The binder covered a surface of a DUF1905 domain-containing protein where exposed strands formed a nonpolar patch of leucine, isoleucine and alanine side chains. Arginines ringed this patch, and neighbouring loops and helices extended the site. The binder itself was a minibinder of 93 residues.

Target sequence: MRFRTEVEPHEPMRGLEVPPDVVRALDGGARPRVVVTLHGHRWSTRVALLRGRHLIGLSNARRAATGVQVGDHVDVDVELDTTPVTVDVPDDVVAALVADPGARRAFDGLTVSRRRQHVRTVESARTPATRARRVAALLEAMRTRAEPGP

Starting binder sequence: QKRYEVELTFDNGETKSLADVLAAAADKYSADFLEAIATMPREIDASIPGDGELEIFAEVDGFIFFVAVPLSKIEGQEDADEVTAKKTLISDQ

This is the structural model for those sequences.
């Protein structure tokens, strides 16, 4: 979905208002997660809702990257963020979780992003000894993060 | 004049007050501004967009304000993905 909007005029705040018909056409609810494209820069965010206004925030990094200023009229493209819900869990982590059903339940109860971050932490290890310690640390974190029932 | 307590609940179940979280942004914003955001918002929206920041929109006295706080400055929430804001009236004078 593409629309034109003005970068919010209110200092120090900078954001983009999304028209209500664009939010409805996205069909992702009132506060959808979206991929935004602006001035050739592309990022994921969640659309905020305040007093019936749908807003996309512009952090310092995004303002610097896009070069937008308060009062600019800009063309914005938004689409639903369809980031895959699956996480490719490496075999050593899978084996550790299979051996510890309580830790497995806690891990499976995490959000996709949290699961992915744990996997990245293990996979970024430069030595087998460091990797083994990070797998053990993951299990310990899961054991201390007892998930509540329904 | 109404004043509120705003609590943020993160996806690991931990709750933190917005005032404490915004204290991490005190080097970028005046104390009066942060106090207004934390205690006087008519409406508030909190989210974590996935770039390592907590994002807050707050409406105070008809104006909408935006504050971003690095998750690295929020103890225990460096890897959070989700947050919910809850506003509770604490005084009305």
């Amino acid at each position: 979905m593409r629309f034109r909007t003005e970068v919010e005029p209110h200092e120090p705040m900078r954001g983009l208002e999304v028209p209500p018909d664009v939010v409805r056409a996205l069909d992702g609810g009132a506060r959808p997660r979206v991929v935004v494209t602006l001035h050739g820069h592309r990022w994921s965010t969640r659309v905020a809702l305040l007093r019936g206004r749908h807003l996309i925030g512009l952090s310092n990094a995004r303002r610097a990257a896009t070069g937008v200023q308060v009062g600019d009229h800009v063309d914005v493209d938004v689409e639903l963020d369809t980031t895959p819900v699956t996480v490719d869990v490496p075999d050593d982590v899978v084996a550790a979780l299979v051996a510890d059903p309580g830790a497995r339940r806690a891990f499976d109860g995490l959000t996709v992003s949290r699961r992915r971050q744990h996997v990245r932490t293990v996979e970024s290890a430069r030595t087998p000894a460091t990797r083994a310690r990070r797998v053990a640390a993951l299990l310990e974190a899961m054991r201390t993060r007892a998930e509540p029932g329904p | 004049q109404k004043r509120y307590e705003v609590e943020l609940t993160f996806d690991n179940g931990e709750t933190k007050s917005l005032a404490d979280v915004l204290a991490a942004a005190a080097d970028k914003y005046s104390a009066d501004f942060l106090e207004a955001i934390a205690t006087m918002p008519r409406e508030i929206d909190a989210s974590i967009p996935g770039d390592g920041e907590l994002e807050i929109f707050a409406e105070v006295d008809g104006f909408i304000f935006f504050v971003a706080v690095p998750l690295s400055k929020i103890e225990g929430q460096e890897d959070a993905d989700e947050v919910t804001a809850k506003k509770t009236l604490i005084s009305d004078q």

All structures and binding outcomes here were computational estimates, and none was measured. Mutations were made only in the binder, and each variant was compared with its parent, the best design up to that point.

## Variant 1: positions 65 and 81

Together, p.Phe65Glu and p.Asp81Glu were predicted to impair binding. In the parent, Phe65 on binder strand 5 had grazed target Met13, and the binder's loop residue Asp81 had rested against target Ser113. The variant could not be placed reliably, so its contacts were unknown. Replacing an aromatic ring with a charge may have disturbed the strand, but neither mutation was tested alone. Both were dropped.

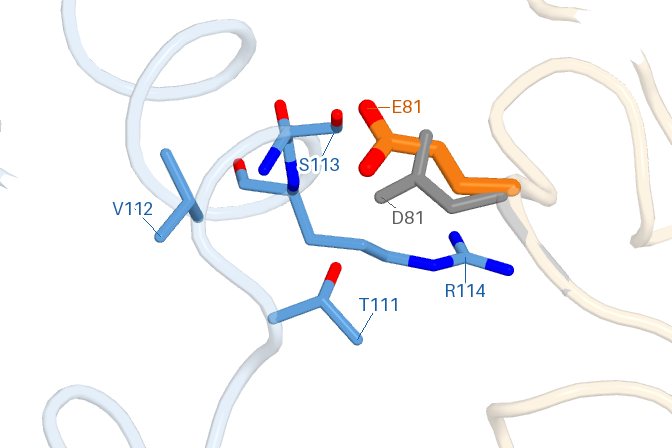
The p.Asp81Glu site near target Thr111 to Arg114, with the variant overlaid on the parent's pose, the old side chain gray, the new one orange and target residues blue. In every panel, a dashed line is a polar contact in that particular model; the text goes by what most predictions agree on, which may be fewer bonds.

## Variant 2: position 82

With p.Glu82Asp, computed binding stayed about the same. This position on binder strand 6 made no lasting contact with the target in either form, so shortening the acid probably had little to disturb. The parent was retained.

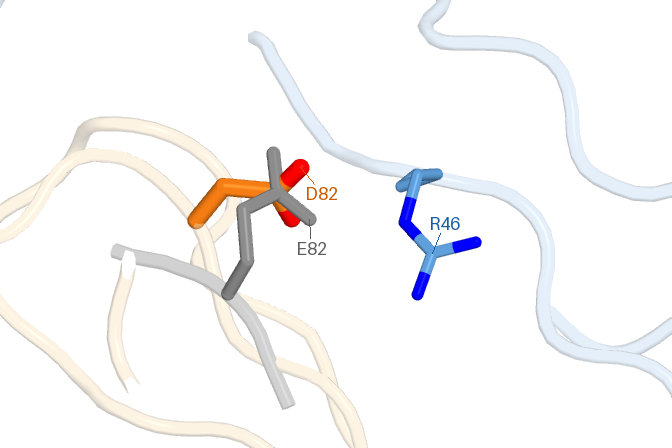
The p.Glu82Asp mutation beside target Arg46.

## Variant 3: position 59

The predicted effect of p.Glu59Asp was neutral. Glu59 on binder strand 4 had lain against target Arg51 and formed a salt bridge with it. Aspartate preserved both interactions and also met target Leu50, suggesting that either acid could reach the flexible arginine. The parent kept its glutamate.

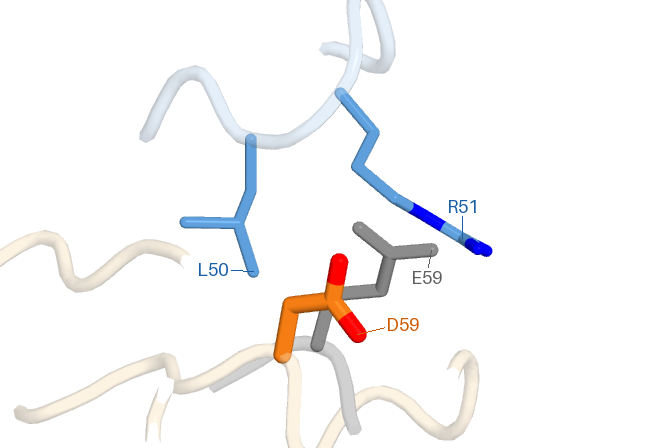
The p.Glu59Asp mutation with target Leu50 and Arg51.

## Variant 4: position 49

The p.Pro49Gln variant came out level in the prediction and was not kept. On binder strand 3, Pro49 had leaned on target Thr45 and made a backbone hydrogen bond to target Arg33, whereas glutamine retained only the packing. Elsewhere, binder Asp81 gained a salt bridge to target Arg116, and binder Phe57 lost contact with target Ile56. The gains and losses may have cancelled.

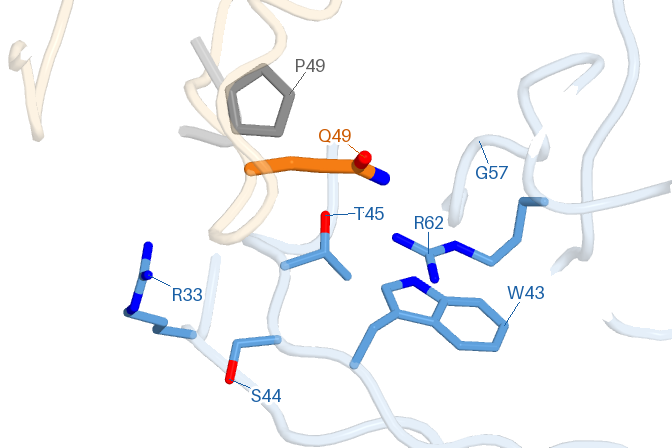
The p.Pro49Gln mutation among target residues including Arg33, Ser44 and Thr45.

## Variant 5: positions 66 and 79

Computed binding went down with p.Phe66Glu and p.Asp79Ser, and the parent stood. Phe66 on binder strand 5 had covered target Gly57, Leu58 and Ser59, while the binder's loop residue Asp79 had only brushed target Gln117. No dependable arrangement emerged for the variant. Losing the ring was a plausible cause, since a carboxylate is costly to remove from water, although the paired mutations left this unproven.

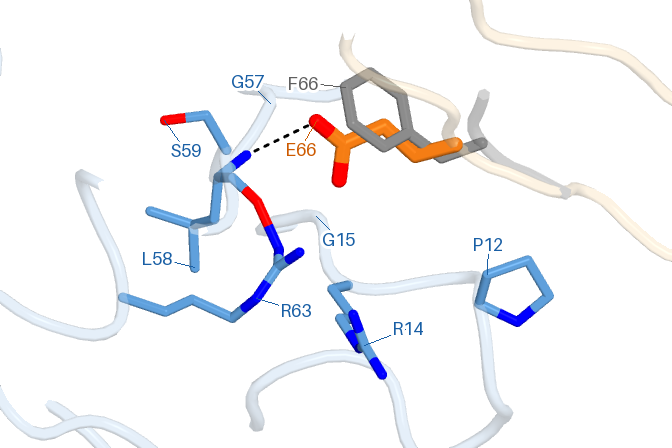
The p.Phe66Glu mutation near target Pro12, Gly57, Leu58 and Ser59.

## Variant 6: position 43

Introducing p.Glu43Leu left the modelled interaction essentially unchanged. Glu43 on binder strand 3 had sat against target Leu50 and hydrogen-bonded to the backbone of target Arg51. Leucine only skimmed those residues, which suggested that the glutamate's contacts contributed little on balance. It was not adopted.

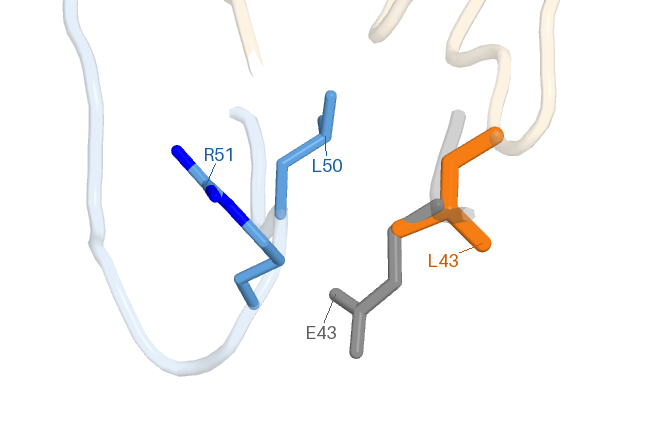
The p.Glu43Leu mutation next to target Leu50 and Arg51.

## Variant 7: position 48

The mutation p.Ile48Glu was predicted to make little difference and was set aside. Ile48 on binder strand 3 had scarcely reached target Arg33. Glutamate approached target Arg33 and Arg46 without forming a salt bridge, and binder Pro49 lost its backbone hydrogen bond to that same Arg33. Merely placing an acid near arginines was apparently not enough.

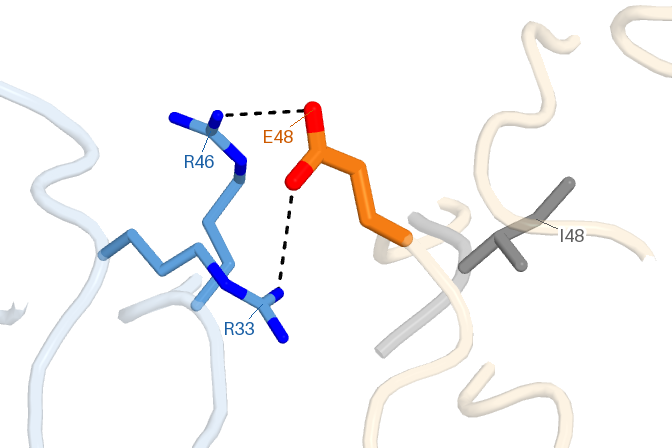
The p.Ile48Glu mutation with target Arg33 and Arg46.

## Variant 8: position 57

The predicted effect of p.Phe57Arg was strongly negative. From binder strand 4, Phe57 had spread across target Ala48, Leu50, Leu55, Ile56 and Gly57, the heart of the nonpolar patch. With arginine there, the prediction failed to settle on a trustworthy complex. A positive charge probably suited neither the patch nor its arginine rim, and the parent kept phenylalanine.

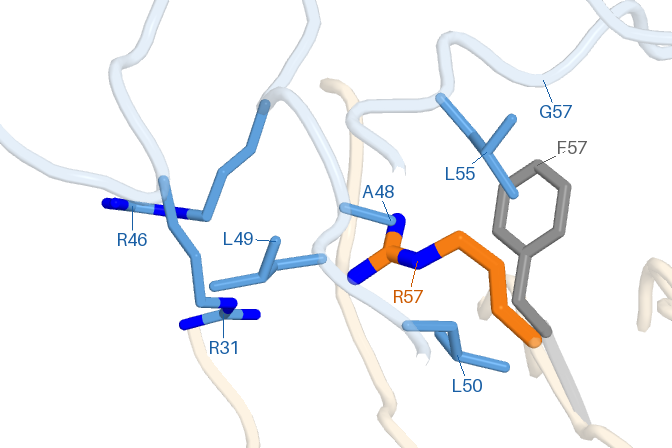
The p.Phe57Arg variant overlaid on the parent's pose, near target Ala48, Leu50, Leu55 and Gly57.

## Variant 9: position 47

The modelled interaction got stronger with p.Ser47Gln, and this variant became the parent. Ser47 on binder strand 3 had simply rested on target Arg46. Glutamine kept that contact, reached target Ala48, and hydrogen-bonded to target Arg31 and the backbone of target Arg46. Its longer reach probably helped in this setting.

There were losses too. Binder Glu43 gave up its hydrogen bond to target Arg51, and binder Asp45 and Phe57 drew away from target Ala48 and Leu50, respectively.

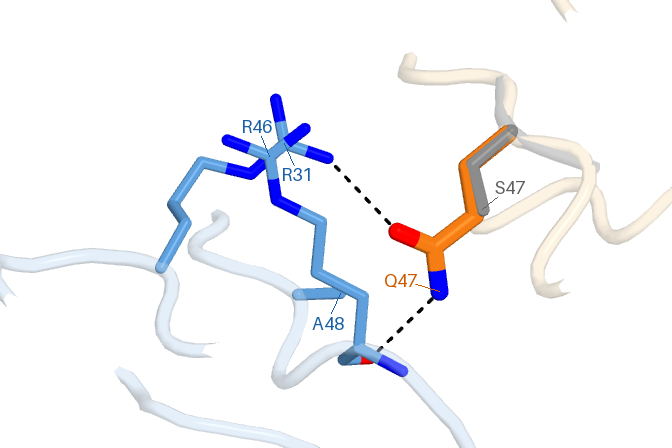
The p.Ser47Gln mutation with target Arg31, Arg46 and Ala48, the old binder overlaid on the new pose.

## Variant 10: positions 44 and 57

Combining p.Ile44Trp with p.Phe57Val put the design behind in the prediction, so neither was retained. Position 44 on binder strand 3 only grazed target Leu50, before and after. Binder Phe57 had pressed on target Ala48, Leu55 and Gly57, but valine hardly reached the patch. The binder shifted, its Phe66 meeting target Leu55 and its Gln47 losing the hydrogen bond to target Arg31. Valine was plausibly too small, though the tryptophan could also have contributed.

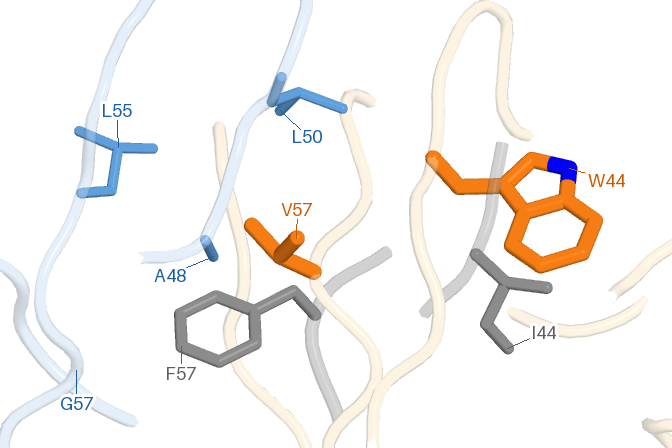
The p.Phe57Val and p.Ile44Trp mutations with target Ala48, Leu50, Leu55 and Gly57.

## Variant 11: position 47

Computed binding held steady with p.Gln47Leu. Leucine could not make glutamine's side-chain hydrogen bonds but still lay against target Arg46 and Ala48. Meanwhile, hydrogen bonds appeared between binder Asp45 and the backbone of target Leu49, and between the backbone of binder Ala46 and target Arg31. Binder Glu82 also formed a salt bridge with target Arg46. Retained packing and these additions may have offset the loss. Glutamine stayed in the parent.

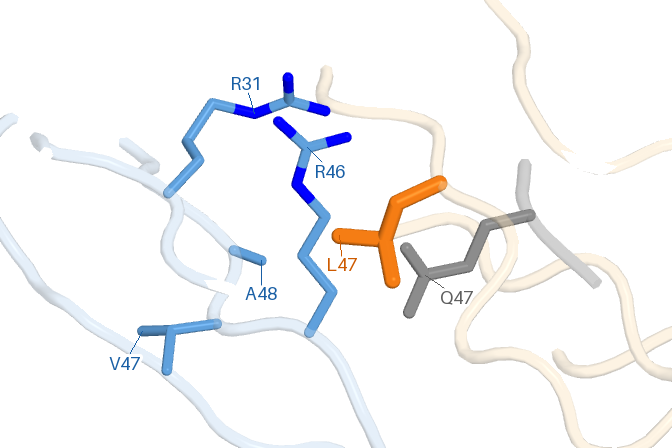
The p.Gln47Leu mutation beside target Arg31, Arg46, Val47 and Ala48.

## Variant 12: position 57

On its own, p.Phe57Ile weakened the modelled interaction and was discarded. Isoleucine touched target Ala48 and Leu50 but lacked the ring's contacts with target Leu55 and Gly57, although binder Phe66 now reached that Leu55. Nonpolar character alone therefore seemed insufficient. Consistent with the arginine and valine variants, the position appeared to favor a broad, uncharged ring.

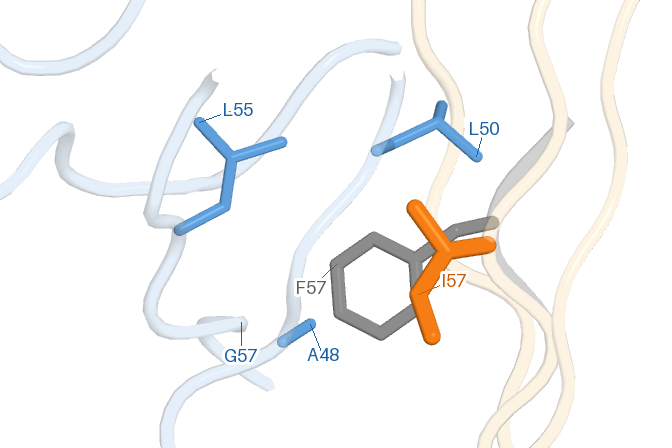
The p.Phe57Ile mutation with target Ala48, Leu50, Leu55 and Gly57.

## Variant 13: positions 50 and 81

The pair p.Gly50Ser and p.Asp81Gln was predicted to improve binding, and both were carried forward. Neither loop position had held a stable target contact in the parent. Binder Ser50 now nestled against target Ser44 and hydrogen-bonded to its backbone through both main chain and side chain. Binder Gln81 lightly brushed target Arg33, Val85, Val112 and Arg116.

Along strand 3, binder Glu43 regained its bond to target Arg51 and binder Asp45 settled on target Arg31 and Ala48, while binder Gln47 and Pro49 lost their hydrogen bonds. Anchoring the loop through serine was a plausible explanation, but the mutations were never separated.

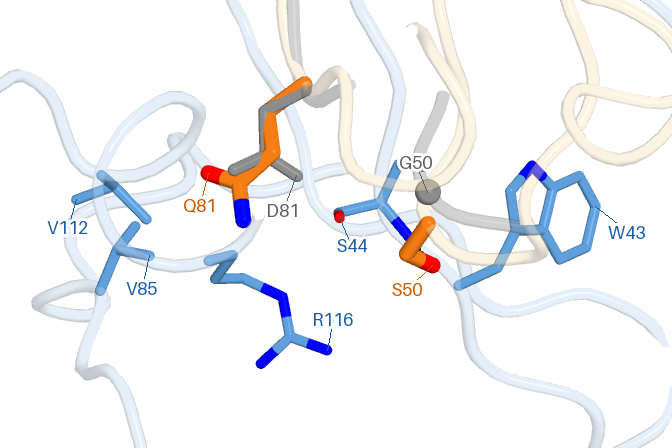
The p.Asp81Gln and p.Gly50Ser mutations near target Ser44, Val85, Val112 and Arg116, the old binder overlaid on the new pose.

## Variant 14: positions 43 and 80

The prediction hardly moved with p.Glu43Asp and p.Ala80Gly, leaving the parent in place. Aspartate reproduced glutamate's contacts with target Leu50 and Arg51, while binder loop position 80 traded a glancing contact with target Ser113 for one with target Arg33. Binder Asp51 met target Trp43, binder Glu78 paired with target Arg120, and binder Gln47 left target Arg46, apparently with little net effect.

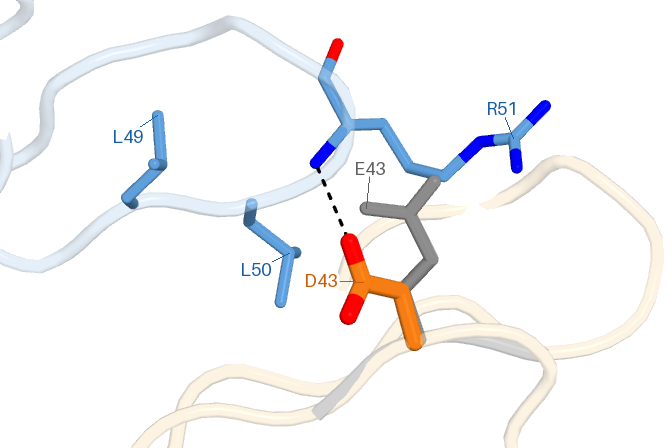
The p.Glu43Asp mutation alongside target Leu49, Leu50 and Arg51.

## Variant 15: position 80

Computed binding was similar after p.Ala80Thr, which was not kept. Both alanine and threonine only skimmed target Ser113, suggesting that this loop position was too peripheral for a small change in size to matter.

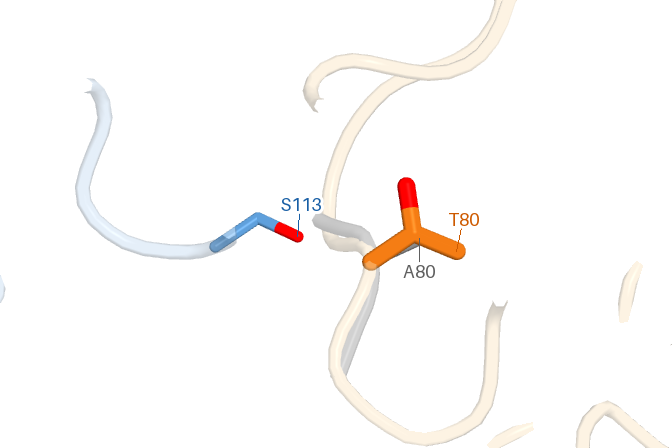
The p.Ala80Thr mutation near target Ser113.

## Variant 16: positions 45 and 51

A variant carrying p.Asp45Met and p.Asp51Ala roughly tied with the parent in the prediction and did not replace it. On binder strand 3, methionine preserved the packing against target Arg31 and Ala48 but lost the salt bridge to that arginine and the hydrogen bond to target Leu49. Alanine in the binder loop abandoned the salt bridge to target Arg62.

Binder Ala46 and Ser50 also lost hydrogen bonds. However, binder Gln47 recovered its bonds to target Arg31 and Arg46, and binder Arg42 met target Arg51, which may have compensated.

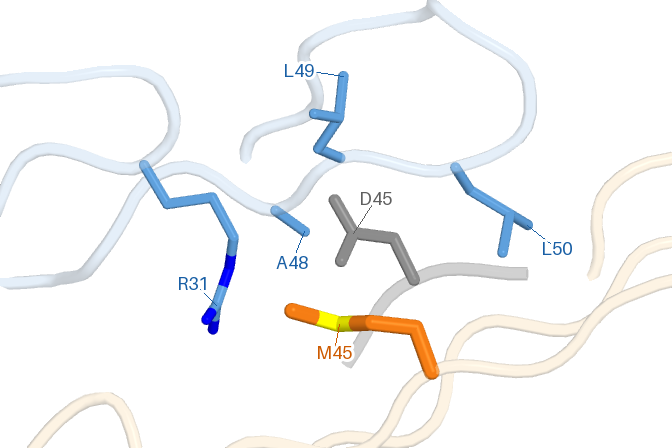
The p.Asp45Met mutation with target Arg31, Ala48, Leu49 and Leu50.

## Variant 17: positions 46 and 49

With p.Ala46Val and p.Pro49Asn, computed binding went up, and both entered the parent. These strand 3 positions kept their contacts, a backbone hydrogen bond to target Arg31 and packing against target Thr45, respectively, so local contacts did not explain the gain.

Elsewhere, binder Gln47 and Glu55 gained hydrogen bonds to target Arg31 and Thr45, respectively, and binder Phe63 met target Pro12, while binder Glu53 lost its bond to target Ser59. Valine favors strands and proline constrains the backbone, so the pair may have let the strand sit better.

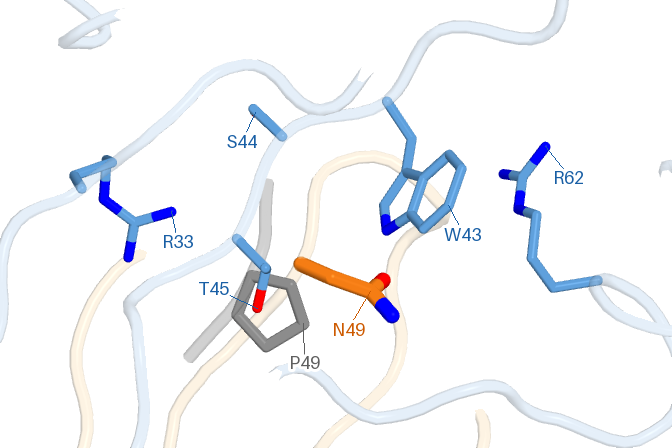
The p.Pro49Asn mutation among target Arg33, Trp43, Ser44, Thr45 and Arg62.

## Variant 18: positions 47 and 63

The combined predicted effect of p.Gln47Ser and p.Phe63Lys was negligible, and the parent remained. Serine lost the hydrogen bond to target Arg31 and only grazed target Arg46, while lysine on binder strand 5 let go of target Pro12. Binder Ile64 also lost backbone hydrogen bonds to target Glu11 and Met13. Possibly in compensation, binder Phe33 reached target Pro12 and binder Glu53 bonded again to target Ser59. Glutamine's earlier advantage over serine may thus have depended on its surroundings.

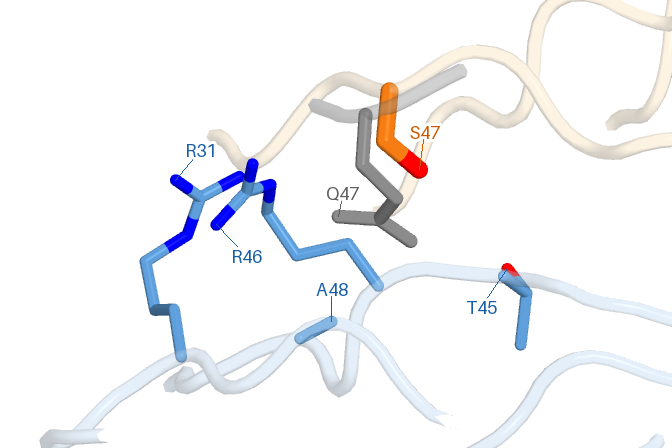
The p.Gln47Ser mutation with target Arg31, Thr45, Arg46 and Ala48.

## The resulting design

Variant 17 was the best overall and came out far ahead of the start in the prediction. It carried p.Ala46Val, p.Ser47Gln, p.Pro49Asn, p.Gly50Ser and p.Asp81Gln, and its interface was modelled with confidence.

Final binder sequence: QKRYEVELTFDNGETKSLADVLAAAADKYSADFLEAIATMPREIDVQINSDGELEIFAEVDGFIFFVAVPLSKIEGQEDAQEVTAKKTLISDQ

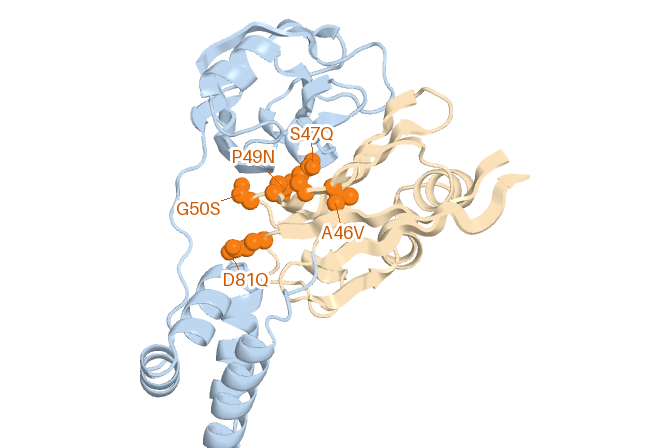
The whole final complex, with the target pale blue, the binder pale orange and side chains that differ from the start as orange spheres.

## What the predictions favored

The clearest preference was for an aromatic ring at binder position 57, covering the patch around target Ala48, Leu50 and Leu55. Binder Phe66 and Ile64 extended this nonpolar cover toward target Met13, although the former was changed only in a pair and the latter was never varied.

Around that centre, the predictions favored glutamine at binder position 47, with leucine comparable, along with Ser50 paired with Gln81 and Val46 paired with Asn49. This gave the binder hydrogen bonds to target Arg31 and Ser44. Binder Asp45, Asp51, Glu59, Asp79 and Glu82 formed salt bridges with the target's arginines, but the rim was forgiving: the first two could be replaced together with little predicted change, and binder positions 43 and 80 also tolerated substitution.

The predictions argued mainly against putting a charge or a smaller branched side chain at binder position 57 and, less certainly, against replacing binder Phe65 or Phe66 with an acid.